The target is a TorD/DmsD family molecular chaperone from Desulfovibrionaceae.

Target sequence: MNAANIGACALTLNFLARLFIEPPDARFIELVRENKVFEEWPLEPSNEDSAEALLFLKEGVATHDEAAQTALLAEYAALFIGPDNAIPLWESVWTTKDRLLFDGPMFDVRDAYAEYGLASPNPDHEPDDHFGLEVSFLGGVMGCLAEAAEQDDTEAAAKHFAMAGRFVNAHLSRWATRFLEVVANHENASFYKAVSILCADTLAQAADLLQPGQA

Starting binder, a 91-residue minibinder: RRFRILQLLLRYVKEPVSDEDEAKALRFLLELLERHENGDGDGDDDDFQWARFPISQLAPFSKGFRLFYILIVDAIENNRFFFVFKDDDDR

All structures and binding effects described here are computed predictions, and none has been measured.

## Histidine at position 71

L71H, in the binder's fourth helix, ranks lower than the starting design. Neither sequence settles into a reliable pose on the target, so there are no contacts to explain the difference. The starting design remains the parent sequence.

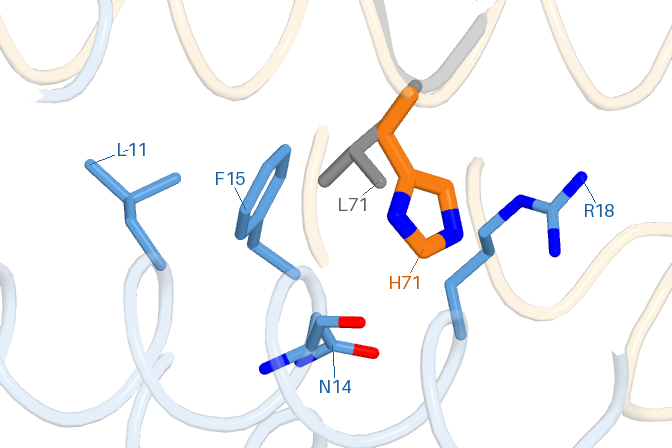
L71H near target Leu11, Asn14, Phe15 and Arg18, with the old side chain gray, the new one orange and target residues blue. Throughout, dashed lines are the polar contacts of just the one model drawn; the text counts only contacts that most of the models share.

## The first and last helices

The L8I/E15A/P16A/D89A variant ranks higher and becomes the parent sequence. A credible pose now appears. In the binder's first helix, Ile8 lies against target Gly140, Gly143 and Cys144, where the glycines leave room for a branched hydrophobic side chain. Binder Ala15 grazes target Glu150, which the old glutamate might have repelled. Ala16 and Ala89 make no lasting contact, though removing a proline may steady the first helix. No single replacement can be credited.

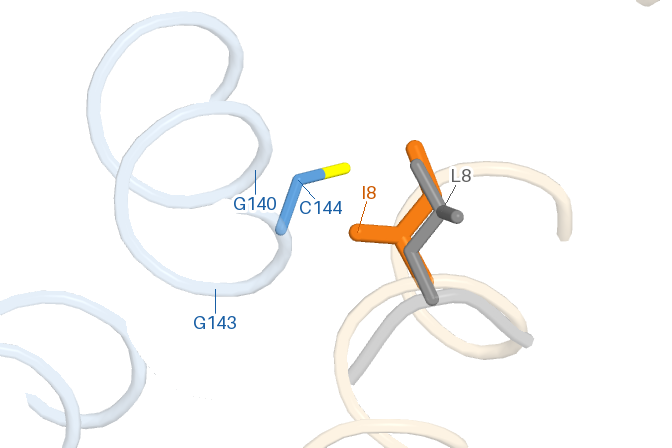
L8I beside target Gly140, Gly143 and Cys144.

## Helix 4 and the following loop

K63P/I70A/E77R/F83L ranks about level with the parent sequence and is not kept. Binder Pro63 stays against target Glu40 and Pro42 but loses Trp41. Ala70 retains only target Leu31 from isoleucine's broad hydrophobic contact, and Arg77 turns a salt bridge with target Arg27 into a meeting of like charges. In the loop, Leu83 keeps most of phenylalanine's partners, including target Tyr113, Leu133 and Phe137. These apparent losses either matter little or are offset within the set.

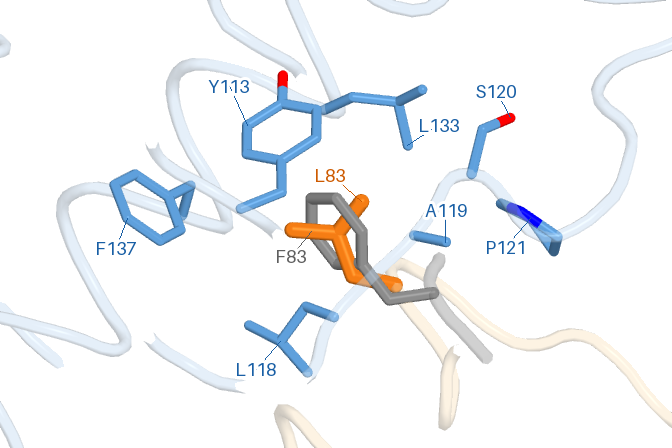
F83L among target Tyr113, Leu118, Leu133 and Phe137.

## Hydrophobic replacements at four sites

I5L/L71F/N78L/F83W ranks far lower, and the parent sequence stands. The variant has no dependable pose. In the parent, binder Ile5 touches target Leu118, Leu71 rests on target Asn14 and Phe15, and Asn78 only skims target Asp25. Binder Phe83 occupies the largely hydrophobic pocket around target Tyr113, Leu133 and Phe137. Bigger side chains at 71 and 83 may overcrowd their sites, but the cause is not isolated.

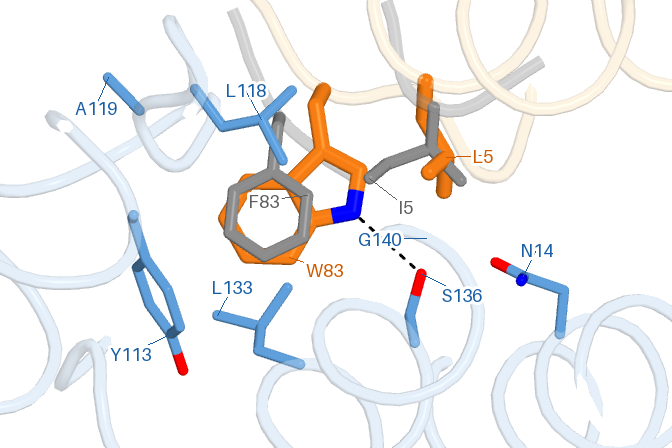
F83W and I5L with target Tyr113, Leu118, Leu133 and Ser136.

## Lysine at position 64

On its own, G64K ranks higher, giving a new parent sequence. Like the glycine, binder Lys64 only brushes target Leu11 and Pro42. Elsewhere, binder Leu71 gains target Arg18 while Ile8 loses target Cys144. These small shifts do not clearly explain the gain. One possibility is that replacing a flexible glycine stabilizes helix 4.

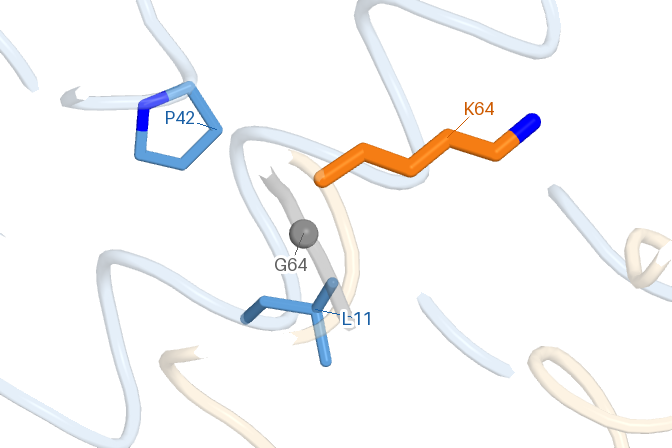
G64K near target Leu11 and Pro42.

## Proline and charge changes in two helices

With I8P/K63E/R66L/L67K, the design ranks far lower and is set aside. No convincing pose survives, and each replacement offers a plausible reason. Binder Leu67 had been nestled among target Leu11, Thr12, Phe15, Val37, Trp41 and Pro42, a greasy site ill suited to lysine's charge. Leu66 cannot form arginine's salt bridge with target Glu40, and Glu63 could repel that same residue. Pro8 may also distort the binder's first helix.

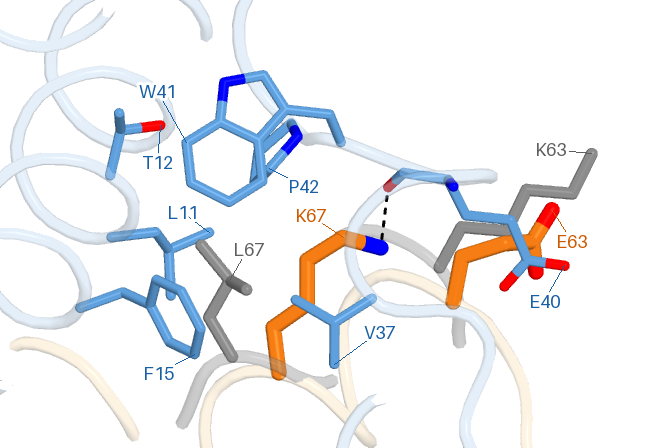
L67K and K63E with target Leu11, Phe15, Val37, Glu40, Trp41 and Pro42.

## Positions 9, 59, 71 and 86

L9Q/A59E/L71I/K86L also ranks far below the parent sequence and is dropped. Its placement on the target is uncertain. Glutamine makes binder position 9 polar where leucine had met target Ala10 and Asn14, while isoleucine reshapes the contact of position 71 with target Asn14, Phe15 and Arg18. Either could be costly. Binder Ala59 had no steady partner, and Lys86 bonded to target Gly117 through its backbone, which leucine could in principle do too.

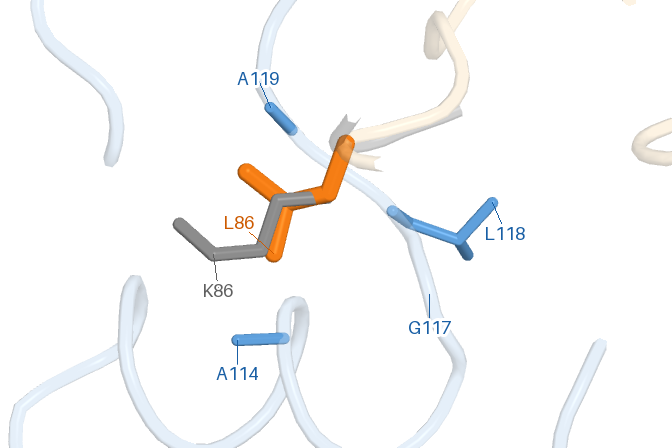
K86L beside target Ala114, Gly117, Leu118 and Ala119.

## Asparagine at position 74

The single replacement D74N ranks far lower, so aspartate stays. In the parent sequence, binder Asp74 of helix 4 forms a salt bridge with target Arg18 and touches Phe28. Asparagine is nearly the same size but neutral, and with it the model no longer places the binder reliably. The negative charge facing Arg18 therefore appears central to predicted binding.

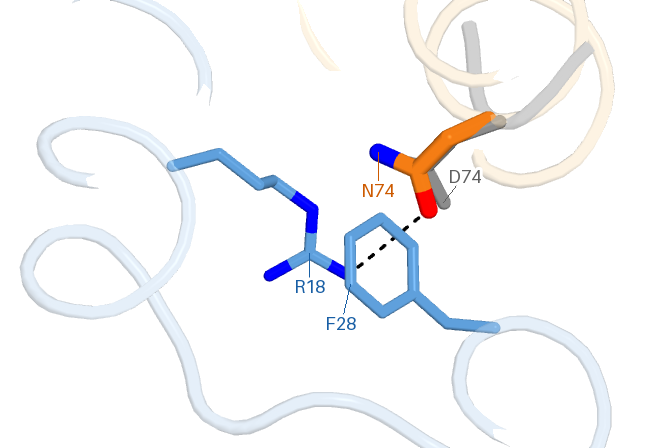
D74N with target Arg18 and Phe28.

## Smaller residues at 70 and in the loop

I70A/F82P/F83L/F85S ranks higher and is carried forward. Binder Pro82 meets target Ala17, Ile21 and Ser136, where phenylalanine had met Arg18 and Ile21. Leu83 stays in the pocket, exchanging target Leu118 for Ala119. Ser85, like the phenylalanine before it, hardly reaches target Gly117, and Ala70 gives up most of isoleucine's contact. Meanwhile, binder Arg4 and Ile5 gain contacts around target Gly117 and Leu118.

Proline may stiffen the loop in a useful shape. Since I70A and F83L also appeared in a variant that ranked level, their own contribution is unclear.

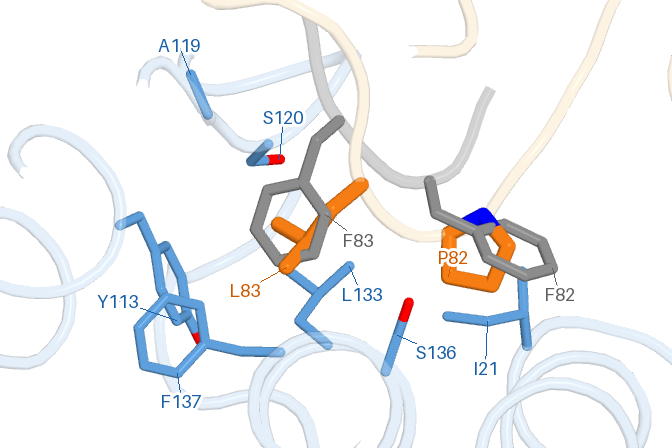
F83L and F82P with target Ile21, Tyr113, Ala119, Leu133, Ser136 and Phe137.

## Positions 9, 68, 71 and 86

The L9G/F68Y/L71A/K86R variant ranks far lower and is discarded. It lacks a trustworthy pose. Gly9 and Ala71 strip away binder leucines that covered target Ala10, Leu11, Asn14, Phe15 and Arg18, a likely source of the loss. Tyr68 also adds a hydroxyl to a ring that rested on target Leu11. Arg86 preserves lysine's charge and looks milder, although its effect cannot be separated.

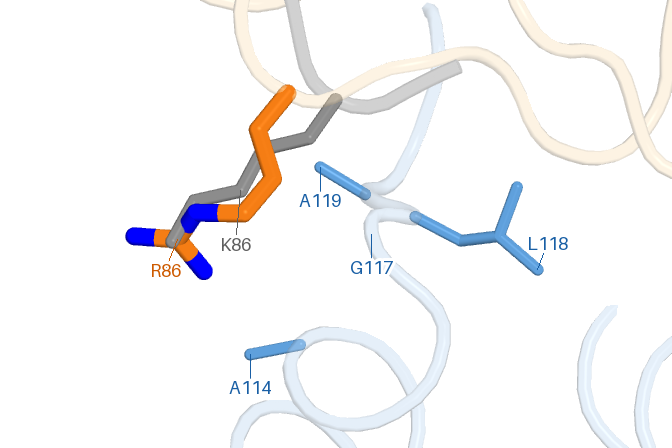
K86R near target Ala114, Gly117, Leu118 and Ala119.

## Glycine at 83, proline at 77

I5V/E77P/L83G/S85N ranks lower, leaving the parent sequence in place. The binder shifts on the target. Gly83 vacates the pocket formed by target Tyr113, Leu133 and Phe137, and Pro77 loses the salt bridge with target Arg27. The shorter Val5 keeps target Ser136 but loses Leu118, and Asn85 has no steady partner. Because an earlier variant lost the Arg27 bridge without falling, the empty pocket is a stronger suspect, though proline could also disturb helix 4.

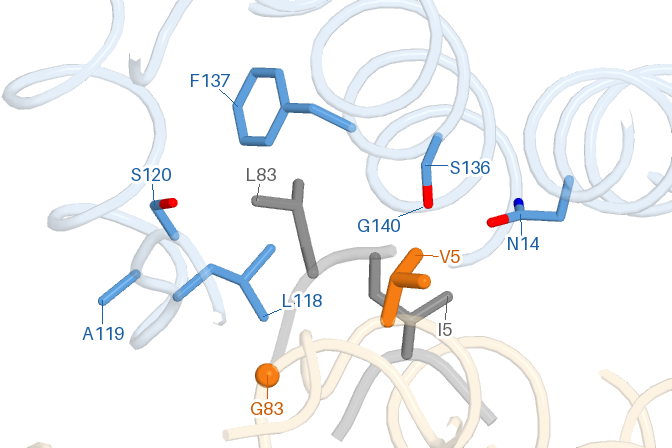
L83G and I5V with target Leu118, Ala119, Ser136 and Phe137.

## Four replacements along helix 4

K63P/F65I/R66N/V73I ranks higher and takes over as the parent sequence. Binder Pro63 adds target Pro42 to its contact with Glu40. Asn66 gives up arginine's contact with Glu40 but hydrogen-bonds to the backbone of target Asn35, and binder Ser56 gains a bond to the backbone of target Glu34. Ile65 no longer reaches target Leu11, while Ile73 keeps valine's contact with target Leu31. The new hydrogen bonds may secure this edge of the interface, but the gain belongs to the whole set.

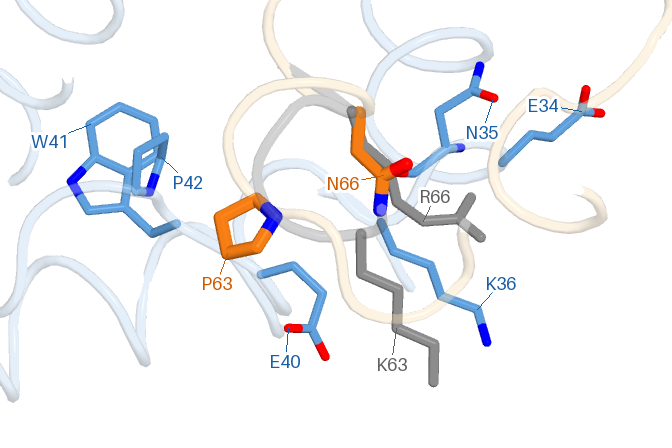
R66N and K63P with target Glu34, Asn35, Glu40 and Pro42.

## Positions 15, 16, 68 and 86

A15R/A16Y/F68I/K86Y leaves the ranking essentially unchanged and is not adopted. Binder Arg15 and Tyr16 both hydrogen-bond to target Glu150, arginine through the target's backbone, but binder Tyr12 loses target Glu147 and Glu150. Ile68 still touches target Leu11, and Tyr86 preserves the backbone bond to target Gly117. The new polar contacts may simply compensate for those lost.

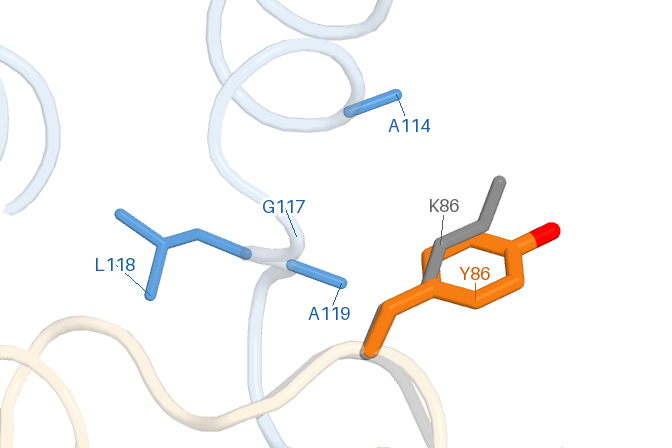
K86Y beside target Ala114, Gly117, Leu118 and Ala119.

## Glutamate at position 86

K86E ranks about the same, and the parent sequence keeps its lysine. Binder Glu86, in the last helix, loses target Leu118 and Ala119 but retains Ala114 and the backbone-to-backbone hydrogen bond with Gly117. Tolerance of a charge reversal suggests that the main chain matters more here. It also hints that the earlier variants containing K86L and K86R fell because of their other replacements.

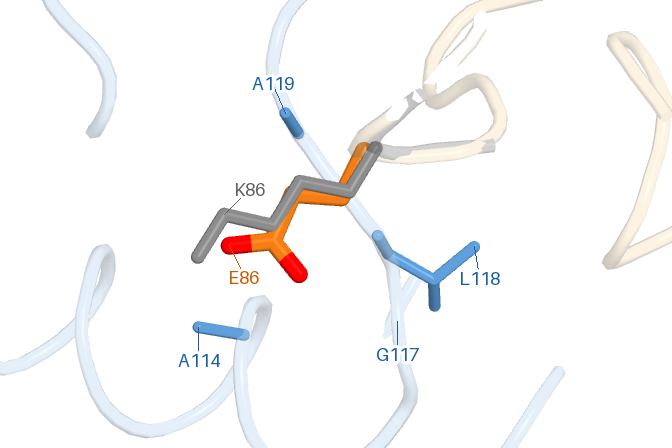
K86E with target Ala114, Gly117, Leu118 and Ala119.

## Positions 9, 64, 69 and 70

L9S/K64M/Y69K/A70T ranks far lower and is left behind. The variant still has a pose and even adds hydrogen bonds: binder Ser9 to target Asn14, and both Lys69 and Thr70 to target Asn35. Binder Met64 lies against target Leu11. However, position 9 loses its hydrophobic contact with target Ala10 and Leu11, and the bonds from binder Ser56 and Asn66 to the target's backbone disappear. The new polar contacts seem a poor exchange.

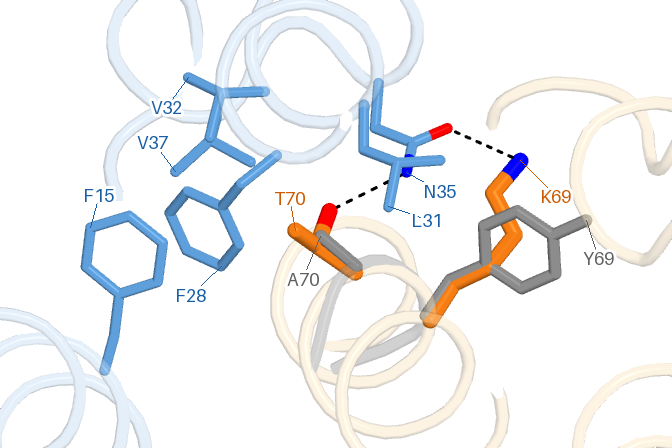
A70T and Y69K with target Phe28, Leu31, Asn35 and Val37.

## Glycine at position 90

D90G ranks neither clearly higher nor lower, so the parent sequence is retained. Binder Asp90, near the C-terminus, has no lasting target contact, whereas Gly90 makes a backbone hydrogen bond with target Pro121. A bond at the end of the chain may be too easily broken to add much.

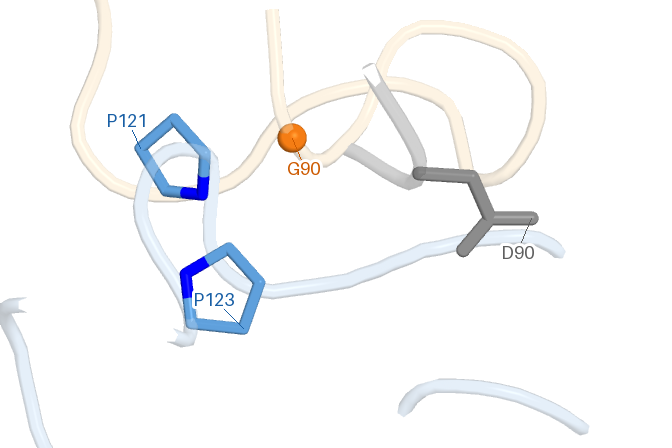
D90G near target Pro121 and Pro123, with the old binder laid onto the new pose.

## Positions 9, 11, 60 and 83

Finally, L9M/R11M/P60R/L83Q ranks far lower and is not kept. Its pose cannot be assigned with confidence. Binder Met11 cannot make arginine's salt bridge with target Glu147, and Gln83 brings a polar amide to a mostly hydrophobic pocket. Met9 changes the shape facing target Ala10, Leu11 and Asn14. Arg60 replaces a proline that only grazed target Glu40 but may have shaped its loop. Any of these could contribute.

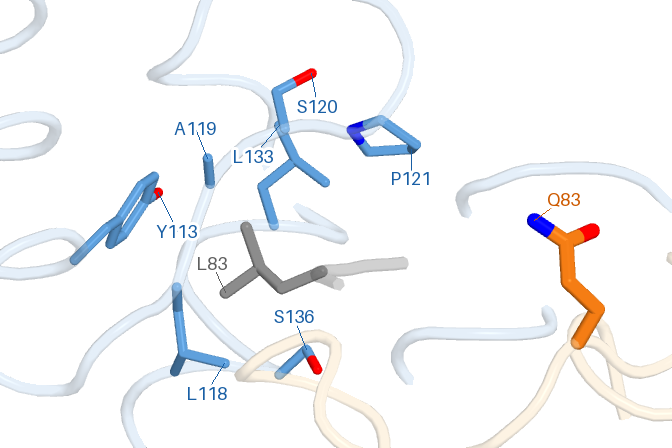
L83Q with target Tyr113, Ala119, Leu133 and Ser136, with the variant laid onto the earlier design's pose.

## What this target wants from a binder

The best design combines L8I/E15A/P16A/D89A, G64K, I70A/F82P/F83L/F85S and K63P/F65I/R66N/V73I. It ranks far higher than the start and has a confidently predicted interface.

Final sequence: RRFRILQILLRYVKAAVSDEDEAKALRFLLELLERHENGDGDGDDDDFQWARFPISQLAPFSPKINLFYALIIDAIENNRFPLVSKDDADR

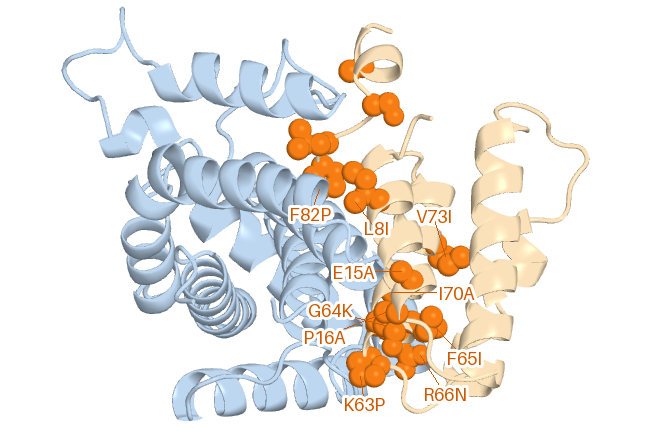
The final complex, with the target pale blue, the binder pale orange and side chains that differ from the start as orange spheres.

The predictions most clearly favor a negative charge at binder position 74, opposite target Arg18. The final model also pairs binder Arg11, Glu77 and Arg80 with target Glu147, Arg27 and Glu22, although the bridge at 77 appears dispensable.

They also favor well-fitted hydrophobic side chains: binder Ile8 over target Gly143 and Cys144, Leu9 and Leu71 around target Asn14, and Leu67 among target Leu11, Phe15, Val37 and Trp41. Binder position 83 accepts leucine or phenylalanine beside target Tyr113, Leu133 and Phe137. Every variant that changes 9, 67 or 71 ranks lower, as do those with tryptophan, glycine or glutamine at 83, though nearly all carry other replacements too.

Around this core, the predictions favor lysine over glycine at binder position 64 and, as parts of larger sets, Pro82 in the loop and Asn66 against the backbone of target Asn35. Position 86 tolerates varied side chains while bonding to the backbone of target Gly117. The changes to avoid are neutralizing Asp74, emptying or crowding the hydrophobic sites, and filling them with polar groups, even when those groups add hydrogen bonds.